# Design review: a nanobody against a bacterial oxidoreductase

The starting design was a 117-residue nanobody (VHH) with no reliably predicted position on its target, an oxidoreductase from a Gammaproteobacteria bacterium. All structures and binding outcomes here were computed, with no experimental measurements behind them.

Target sequence: MADQPRLRKPDTRTALAELLSQMRATFPLDAPDSRLCNLDCNGCSKKLLEFLEMQIEDWERRLGEGETPTFGDLEKLGRMARKIHRALVRNGVLSPDRNPEARS

Starting nanobody: DVQLVESGGGVVQPGGSLRLSCVASGYNLGLAQLGWYRQAPGKEREKVAHINILGTANYADSAKGRFTISRDESKNTVYLQMNSLRPEDTAAYYCRANNLYMLQSYWGQGTLVTVSS

Here is the predicted structure of the unmutated complex.
């Protein structure tokens, strides 16, 4: 994608929608419970995925209602998603170079 | 001002390893998509590795299994670990960053990797 729009202010709604799309493509939100929890993890993968999905659904609704997120909203969501991603990699639920078609 | 500075290049024998680093200043890599590109003399610049804002990595076929991209948010740094280097990996390596809301890419100045016996 070499073309850029003219010099315009960033569209945080579009940026947040793209972030949400990448989150849905990356995280195994539909994985069965038996694959997600184990006794050795401090942040059970099921609870992390449930929290993540709640955040995605909340933002999808707010965007659909016309809300404009702030840059702070983007930063908080992105940071939270990266922390969860690292935890899921550590827990063996994700690989560092996961192919979306290879979800479990 | 935004700067990306690569380091870690050098001369190495075939089969060797190098770790490239790219440190950002004036720019938070936390909301960036990050990539490593390379350009050999007389060739077009090509993507070698990419890591999205969530941490998922993708690699060119020529790098898969040998190279690993990673980021360290606390150091505002992205890395490329290169193992099993071959003479055809000889190139200038460039770090690239862009984020979703700024619609702008930033490039480093490059670091030279030479693989020869």

Residues are numbered sequentially along each chain, not by an antibody scheme. Every substitution was made in the binder, on the best design so far, called the parent sequence.

## 1. N52S

N52 sat in CDR2, its partners unknown. Checked in silico, N52S looked like a wash, and the parent sequence stayed. The smaller polar side chain left the pose unresolved.

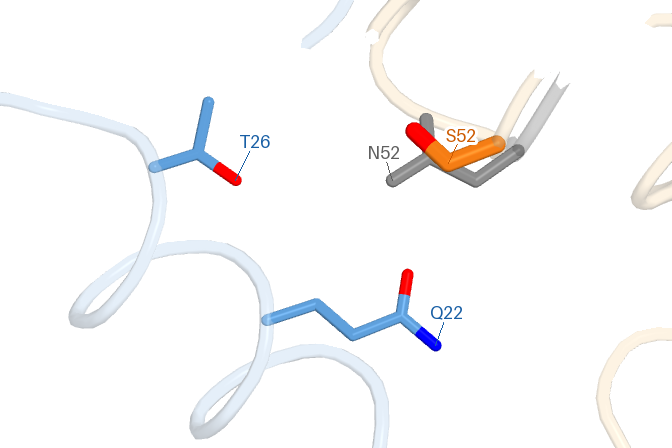
N52S near target Q22 and T26, with the old side chain gray, the new one orange and target residues blue. Each close-up shows one of several predicted models, with close polar atoms joined by dashes; the text counts only contacts that most of the models share.

## 2. T56Y+Y59P

Neither CDR2 residue had assignable contacts. Carrying T56Y+Y59P, the binder formed a weaker predicted interaction than the parent sequence. No reliable pose explained this, though proline may have disturbed the strand following the loop.

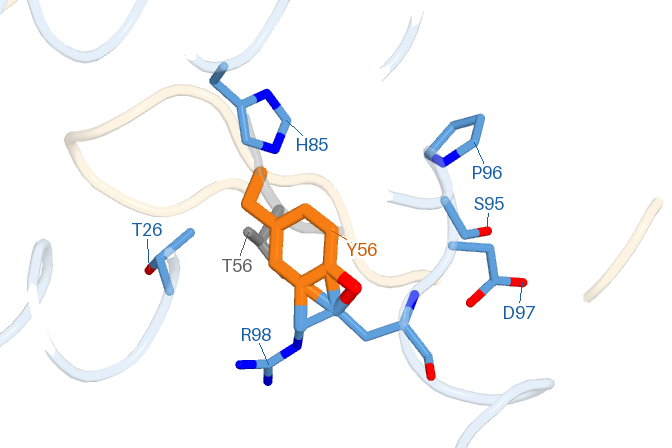
T56Y with target T26, H85 and S95 through R98.

## 3. L54W+Y101N

L54 lay in CDR2 and Y101 in CDR3, both without known partners. Under L54W+Y101N, predicted affinity went down. The pose remained uncertain, and either the added bulk or the lost aromatic ring could have been responsible.

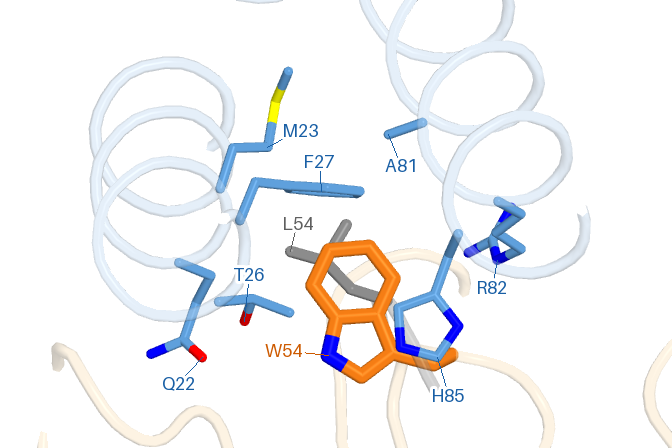
L54W with target Q22, M23, T26 and H85.

## 4. G55W+Y59F+Y101R

This variant enlarged G55, removed the hydroxyl of Y59 and made position 101 positive, all at sites with undetermined contacts. In silico, it looked like a downgrade. Without a dependable pose, the cause stayed open.

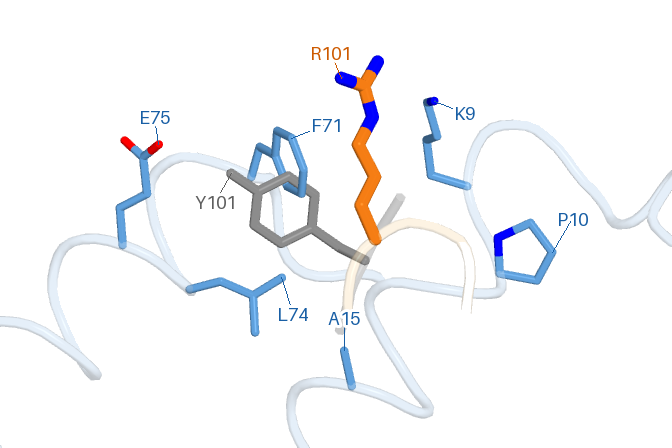
Y101R with target P10, A15, F71 and L74.

## 5. N28E+G55Q

N28 in CDR1 and G55 in CDR2 had no established partners. With N28E+G55Q, the modelled interaction was weaker than that of the parent sequence. No settled pose emerged to distinguish the new charge from the lost glycine flexibility.

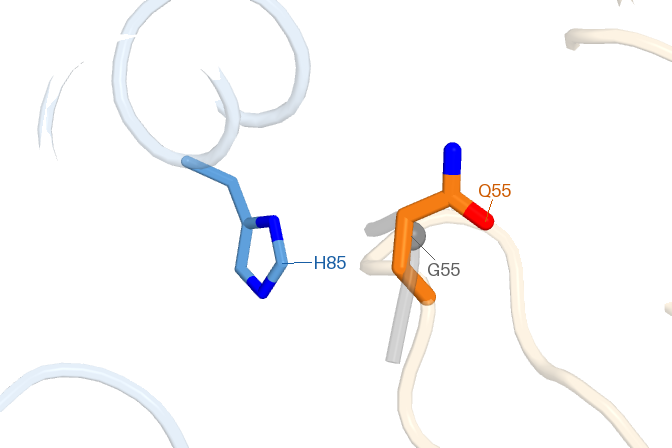
G55Q with target H85.

## 6. G30D+Y59H+L100V+Y101E

These substitutions spanned all three CDRs, at positions with unknown contacts. Computed affinity fell, leaving the starting design as the parent sequence. The two added acids may have been costly to bury, but no trustworthy pose supported that idea.

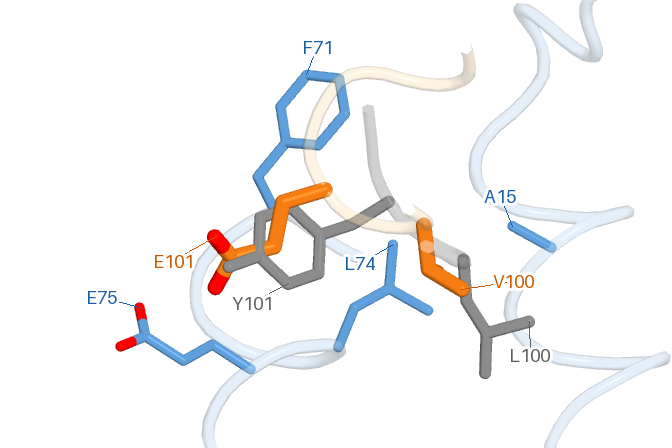
Y101E and L100V with target A15, F71, L74 and E75, the old binder overlaid on the new pose.

## 7. L103G

L103 in CDR3 had no defined contacts. Checked computationally, L103G looked like an upgrade and became the parent sequence. The binder now took a credible pose, yet G103 made no lasting target contact. The benefit was probably indirect, perhaps from removing an obstruction or letting CDR3 bend differently.

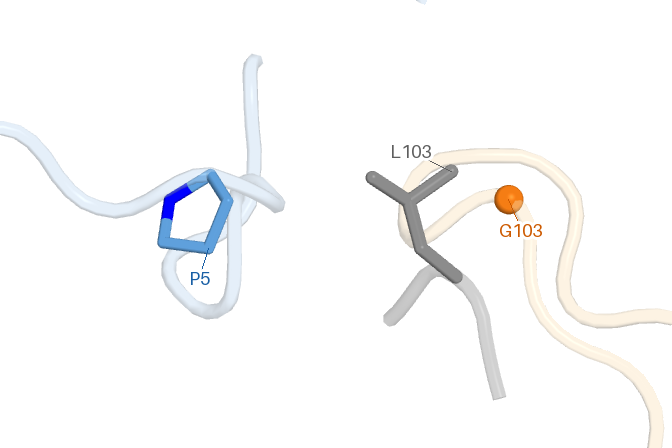
L103G with target P5.

## 8. I53R+L54W+A57Q+G103Q

The I53 backbone hydrogen-bonded to target R82. L54 nestled against target Q22, M23, T26, A81 and H85, while A57 paired backbones with target P96 and R98 and rested on D97. G103 had no consistent partner.

Carrying these substitutions, the binder formed a far weaker predicted interaction than the parent sequence and lost its defined pose. Tryptophan may have crowded the leucine site, or arginine may have repelled target R82, but neither was isolated.

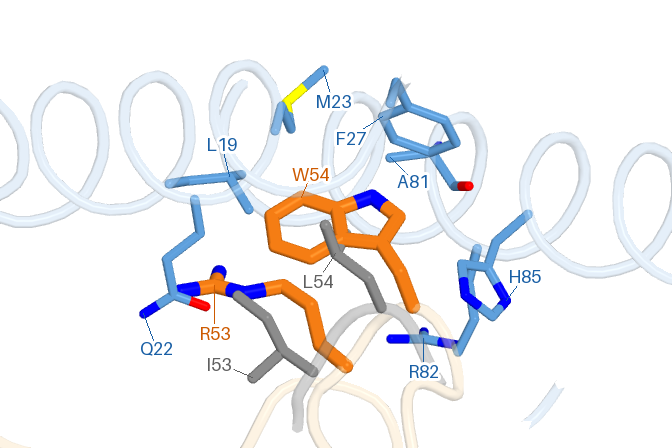
L54W and I53R overlaid on the earlier pose, with target Q22, M23, R82 and H85.

## 9. Y101Q+Q104E

Y101 lay against target P10 and F71, and Q104 grazed target R6. Under Y101Q+Q104E, expected affinity went down, and the pose became uncertain. Glutamine plausibly covered the nonpolar patch less well than tyrosine, although the new acid could also have contributed.

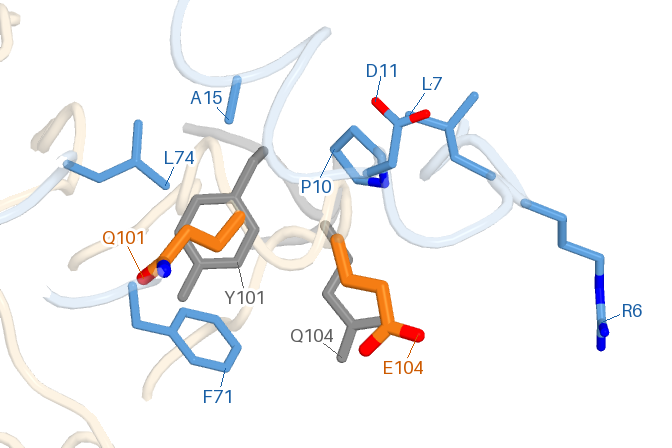
Y101Q and Q104E with target R6, P10, F71 and L74.

## 10. L54A

L54 contacted target Q22, M23, T26, A81 and H85, and its backbone hydrogen-bonded to that histidine. In silico, L54A looked like a large downgrade, with no reliable pose remaining. Alanine retains the same backbone groups, so the loss probably came from emptying the space leucine had filled between the target helices.

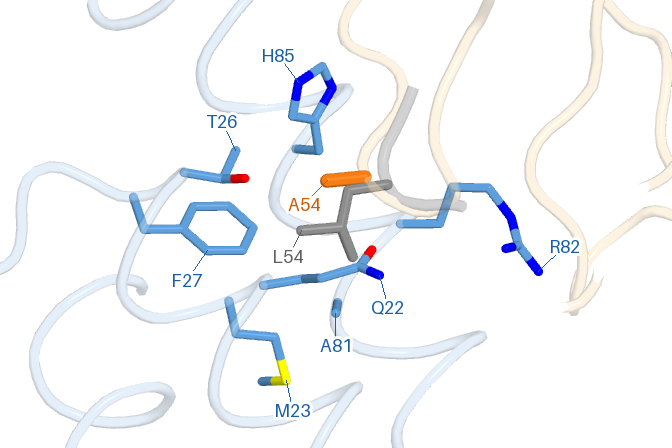
L54A overlaid on the earlier pose, with target Q22, M23, T26, A81 and H85.

## 11. G30I+A57L

The G30 backbone bonded to target R82, while A57 bonded to the backbone of target P96 and R98 and touched D97. With G30I+A57L, the predicted interaction was stronger than that of the parent sequence, and both substitutions were carried forward.

I30 kept its bond and added packing against target R79. L57 retained target P96 and D97 but lost the R98 bond. Elsewhere, L54 lost contact with target A81, and Y59 with target D97. Added nonpolar surface may have outweighed these losses.

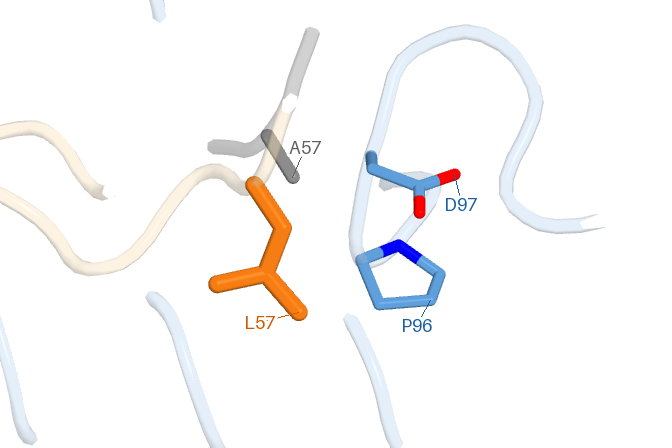
A57L with target P96 and D97.

## 12. Q33S+Y101L

Q33 in CDR1 had no persistent partner, while Y101 touched target P10 and F71. Under Q33S+Y101L, modelled affinity went up, giving a new parent sequence. S33 likewise made no steady contact, but L101 met target T12, A15, F71 and L74. Branched leucine may have fitted this largely hydrophobic patch better than a flat ring, though an indirect effect of serine remained possible.

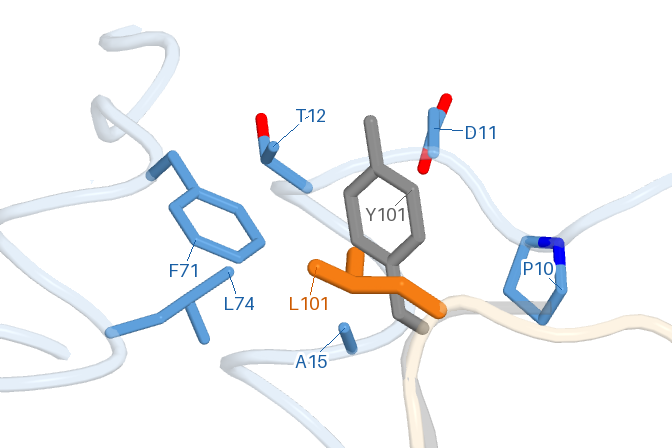
Y101L with target P10, T12, A15, F71 and L74.

## 13. N28G+T56V+N58D

N28 hydrogen-bonded to target E75, T56 bonded to target H85 and leaned on R98, and N58 brushed target D97 and N99. Checked in silico, the variant looked like an upgrade and became the parent sequence.

G28 lost its contact, V56 packed against target H85 and R98, and D58 formed a salt bridge with that arginine. The charge pair and valine packing may together have repaid the two lost hydrogen bonds.

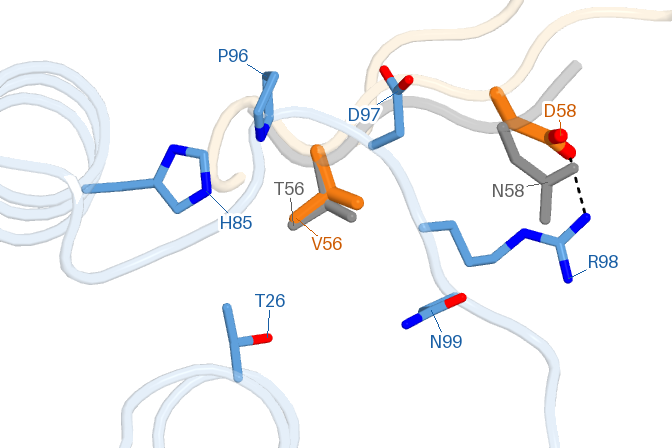
T56V and N58D with target H85, D97, R98 and N99.

## 14. N98W

Binder N98 in CDR3 had no stable target contact. Carrying N98W, the binder formed a predicted interaction that roughly matched that of the parent sequence, which was retained. Tryptophan only skimmed target E18 and Q22, probably burying too little surface to matter.

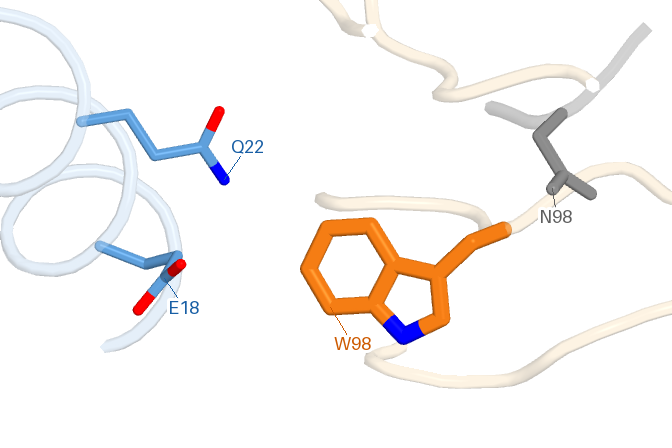
N98W with target E18 and Q22.

## 15. L29F+I30G+A32L+M102T

L29 and A32 lightly touched target R82. I30 bonded to that arginine through its backbone and lay against target E75 and R79, while M102 had no regular partner. Under these substitutions, predicted affinity rose, and the variant became the parent sequence.

The restored G30 kept only the backbone bond, T102 gained packing against target P10, and F29 and L32 made no sustained contact. The CDR3 contact or a reshaped CDR1 may have helped, but their contributions were not separable.

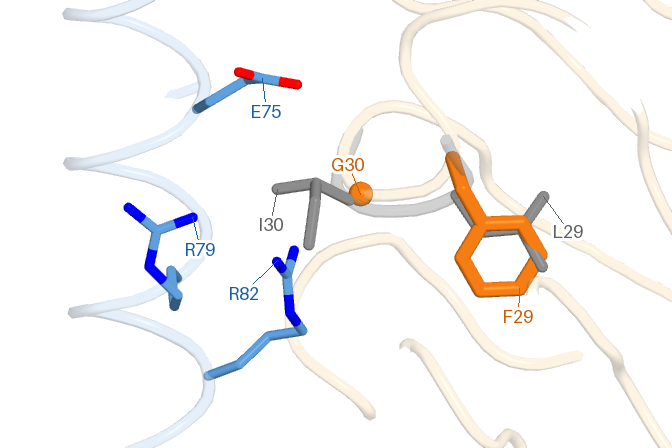
I30G and L29F with target E75, R79 and R82.

## 16. I53F+G55R+V56S+L100N

The I53 backbone bonded to target R82, and G55 grazed target R82, H85 and P96. V56 rested on target H85 and R98, and L100 on target A15 and E18. Computationally, the variant looked like a severe downgrade, and its pose was unresolved. Serine and asparagine may have sacrificed nonpolar packing, while arginine may have brought unwelcome bulk and charge beside target R82.

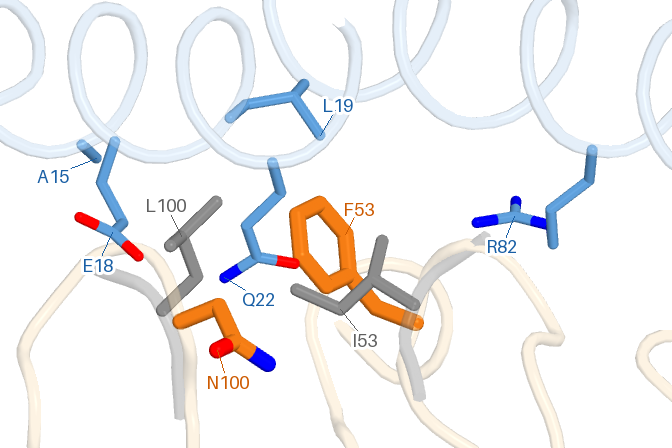
L100N and I53F overlaid on the earlier pose, with target A15, E18, Q22 and R82.

## 17. N52L+L57Y

N52 made glancing contact with target Q22 and R98. L57 paired backbones with target P96 and R98 and packed against the proline. With N52L+L57Y, the modelled interaction was far weaker than that of the parent sequence, and no dependable pose remained. Tyrosine may have disrupted the backbone pairing, or leucine may have removed polar support for CDR2 that serine had preserved earlier.

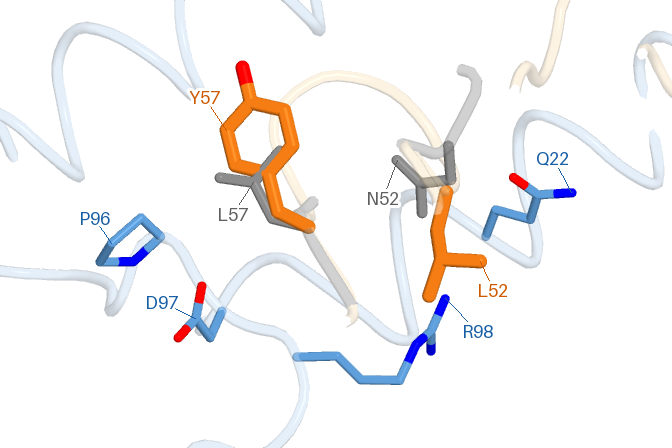
L57Y and N52L overlaid on the earlier pose, with target Q22, P96, D97 and R98.

## The best design and what the predictions favored

Variant 15 was the best overall, with a confidently modelled interface and far better predicted binding than the start. It carried N28G+L29F+A32L+Q33S+T56V+A57L+N58D+Y101L+M102T+L103G.

Final nanobody: DVQLVESGGGVVQPGGSLRLSCVASGYGFGLLSLGWYRQAPGKEREKVAHINILGVLDYADSAKGRFTISRDESKNTVYLQMNSLRPEDTAAYYCRANNLLTGQSYWGQGTLVTVSS

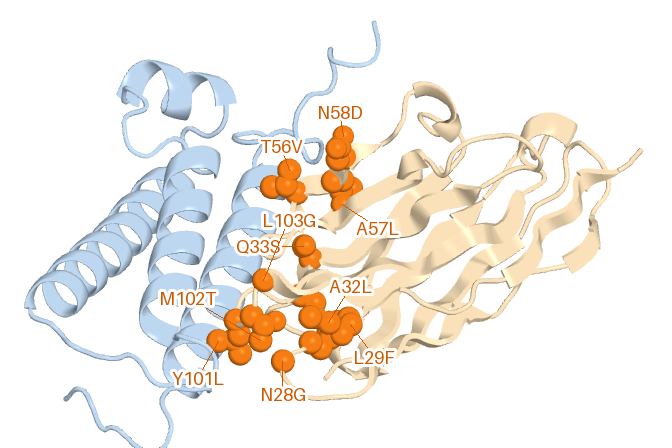
The final complex, with the target pale blue, the binder pale orange and side chains differing from the start as orange spheres.

The predictions favored medium-sized aliphatic side chains against the target helices. L54, on target Q22, M23 and T26, had the clearest individual support. L31 covered target F71, L74 and E75, L100 met target A15 and E18, and L101 met target P10, F71 and L74. Nearby, T102 touched target P10, and glycine was preferred over leucine at binder position 103.

Backbone hydrogen bonds linked G30 and I53 to target R82, L54 to target H85, and L57 to target P96 and R98, with V56 packing alongside. Framework E73 formed a salt bridge with target R82, despite the nearby positive charge of binder R71, and binder D61 and K64 touched target R103. The D58 salt bridge was not among the final contacts.

The predictions disfavored shrinking L54 to alanine. More tentatively, because these substitutions came in combinations, they argued against tryptophan at 54, large residues at 55, tyrosine at 57, asparagine at 100, and charged or amide side chains at 101.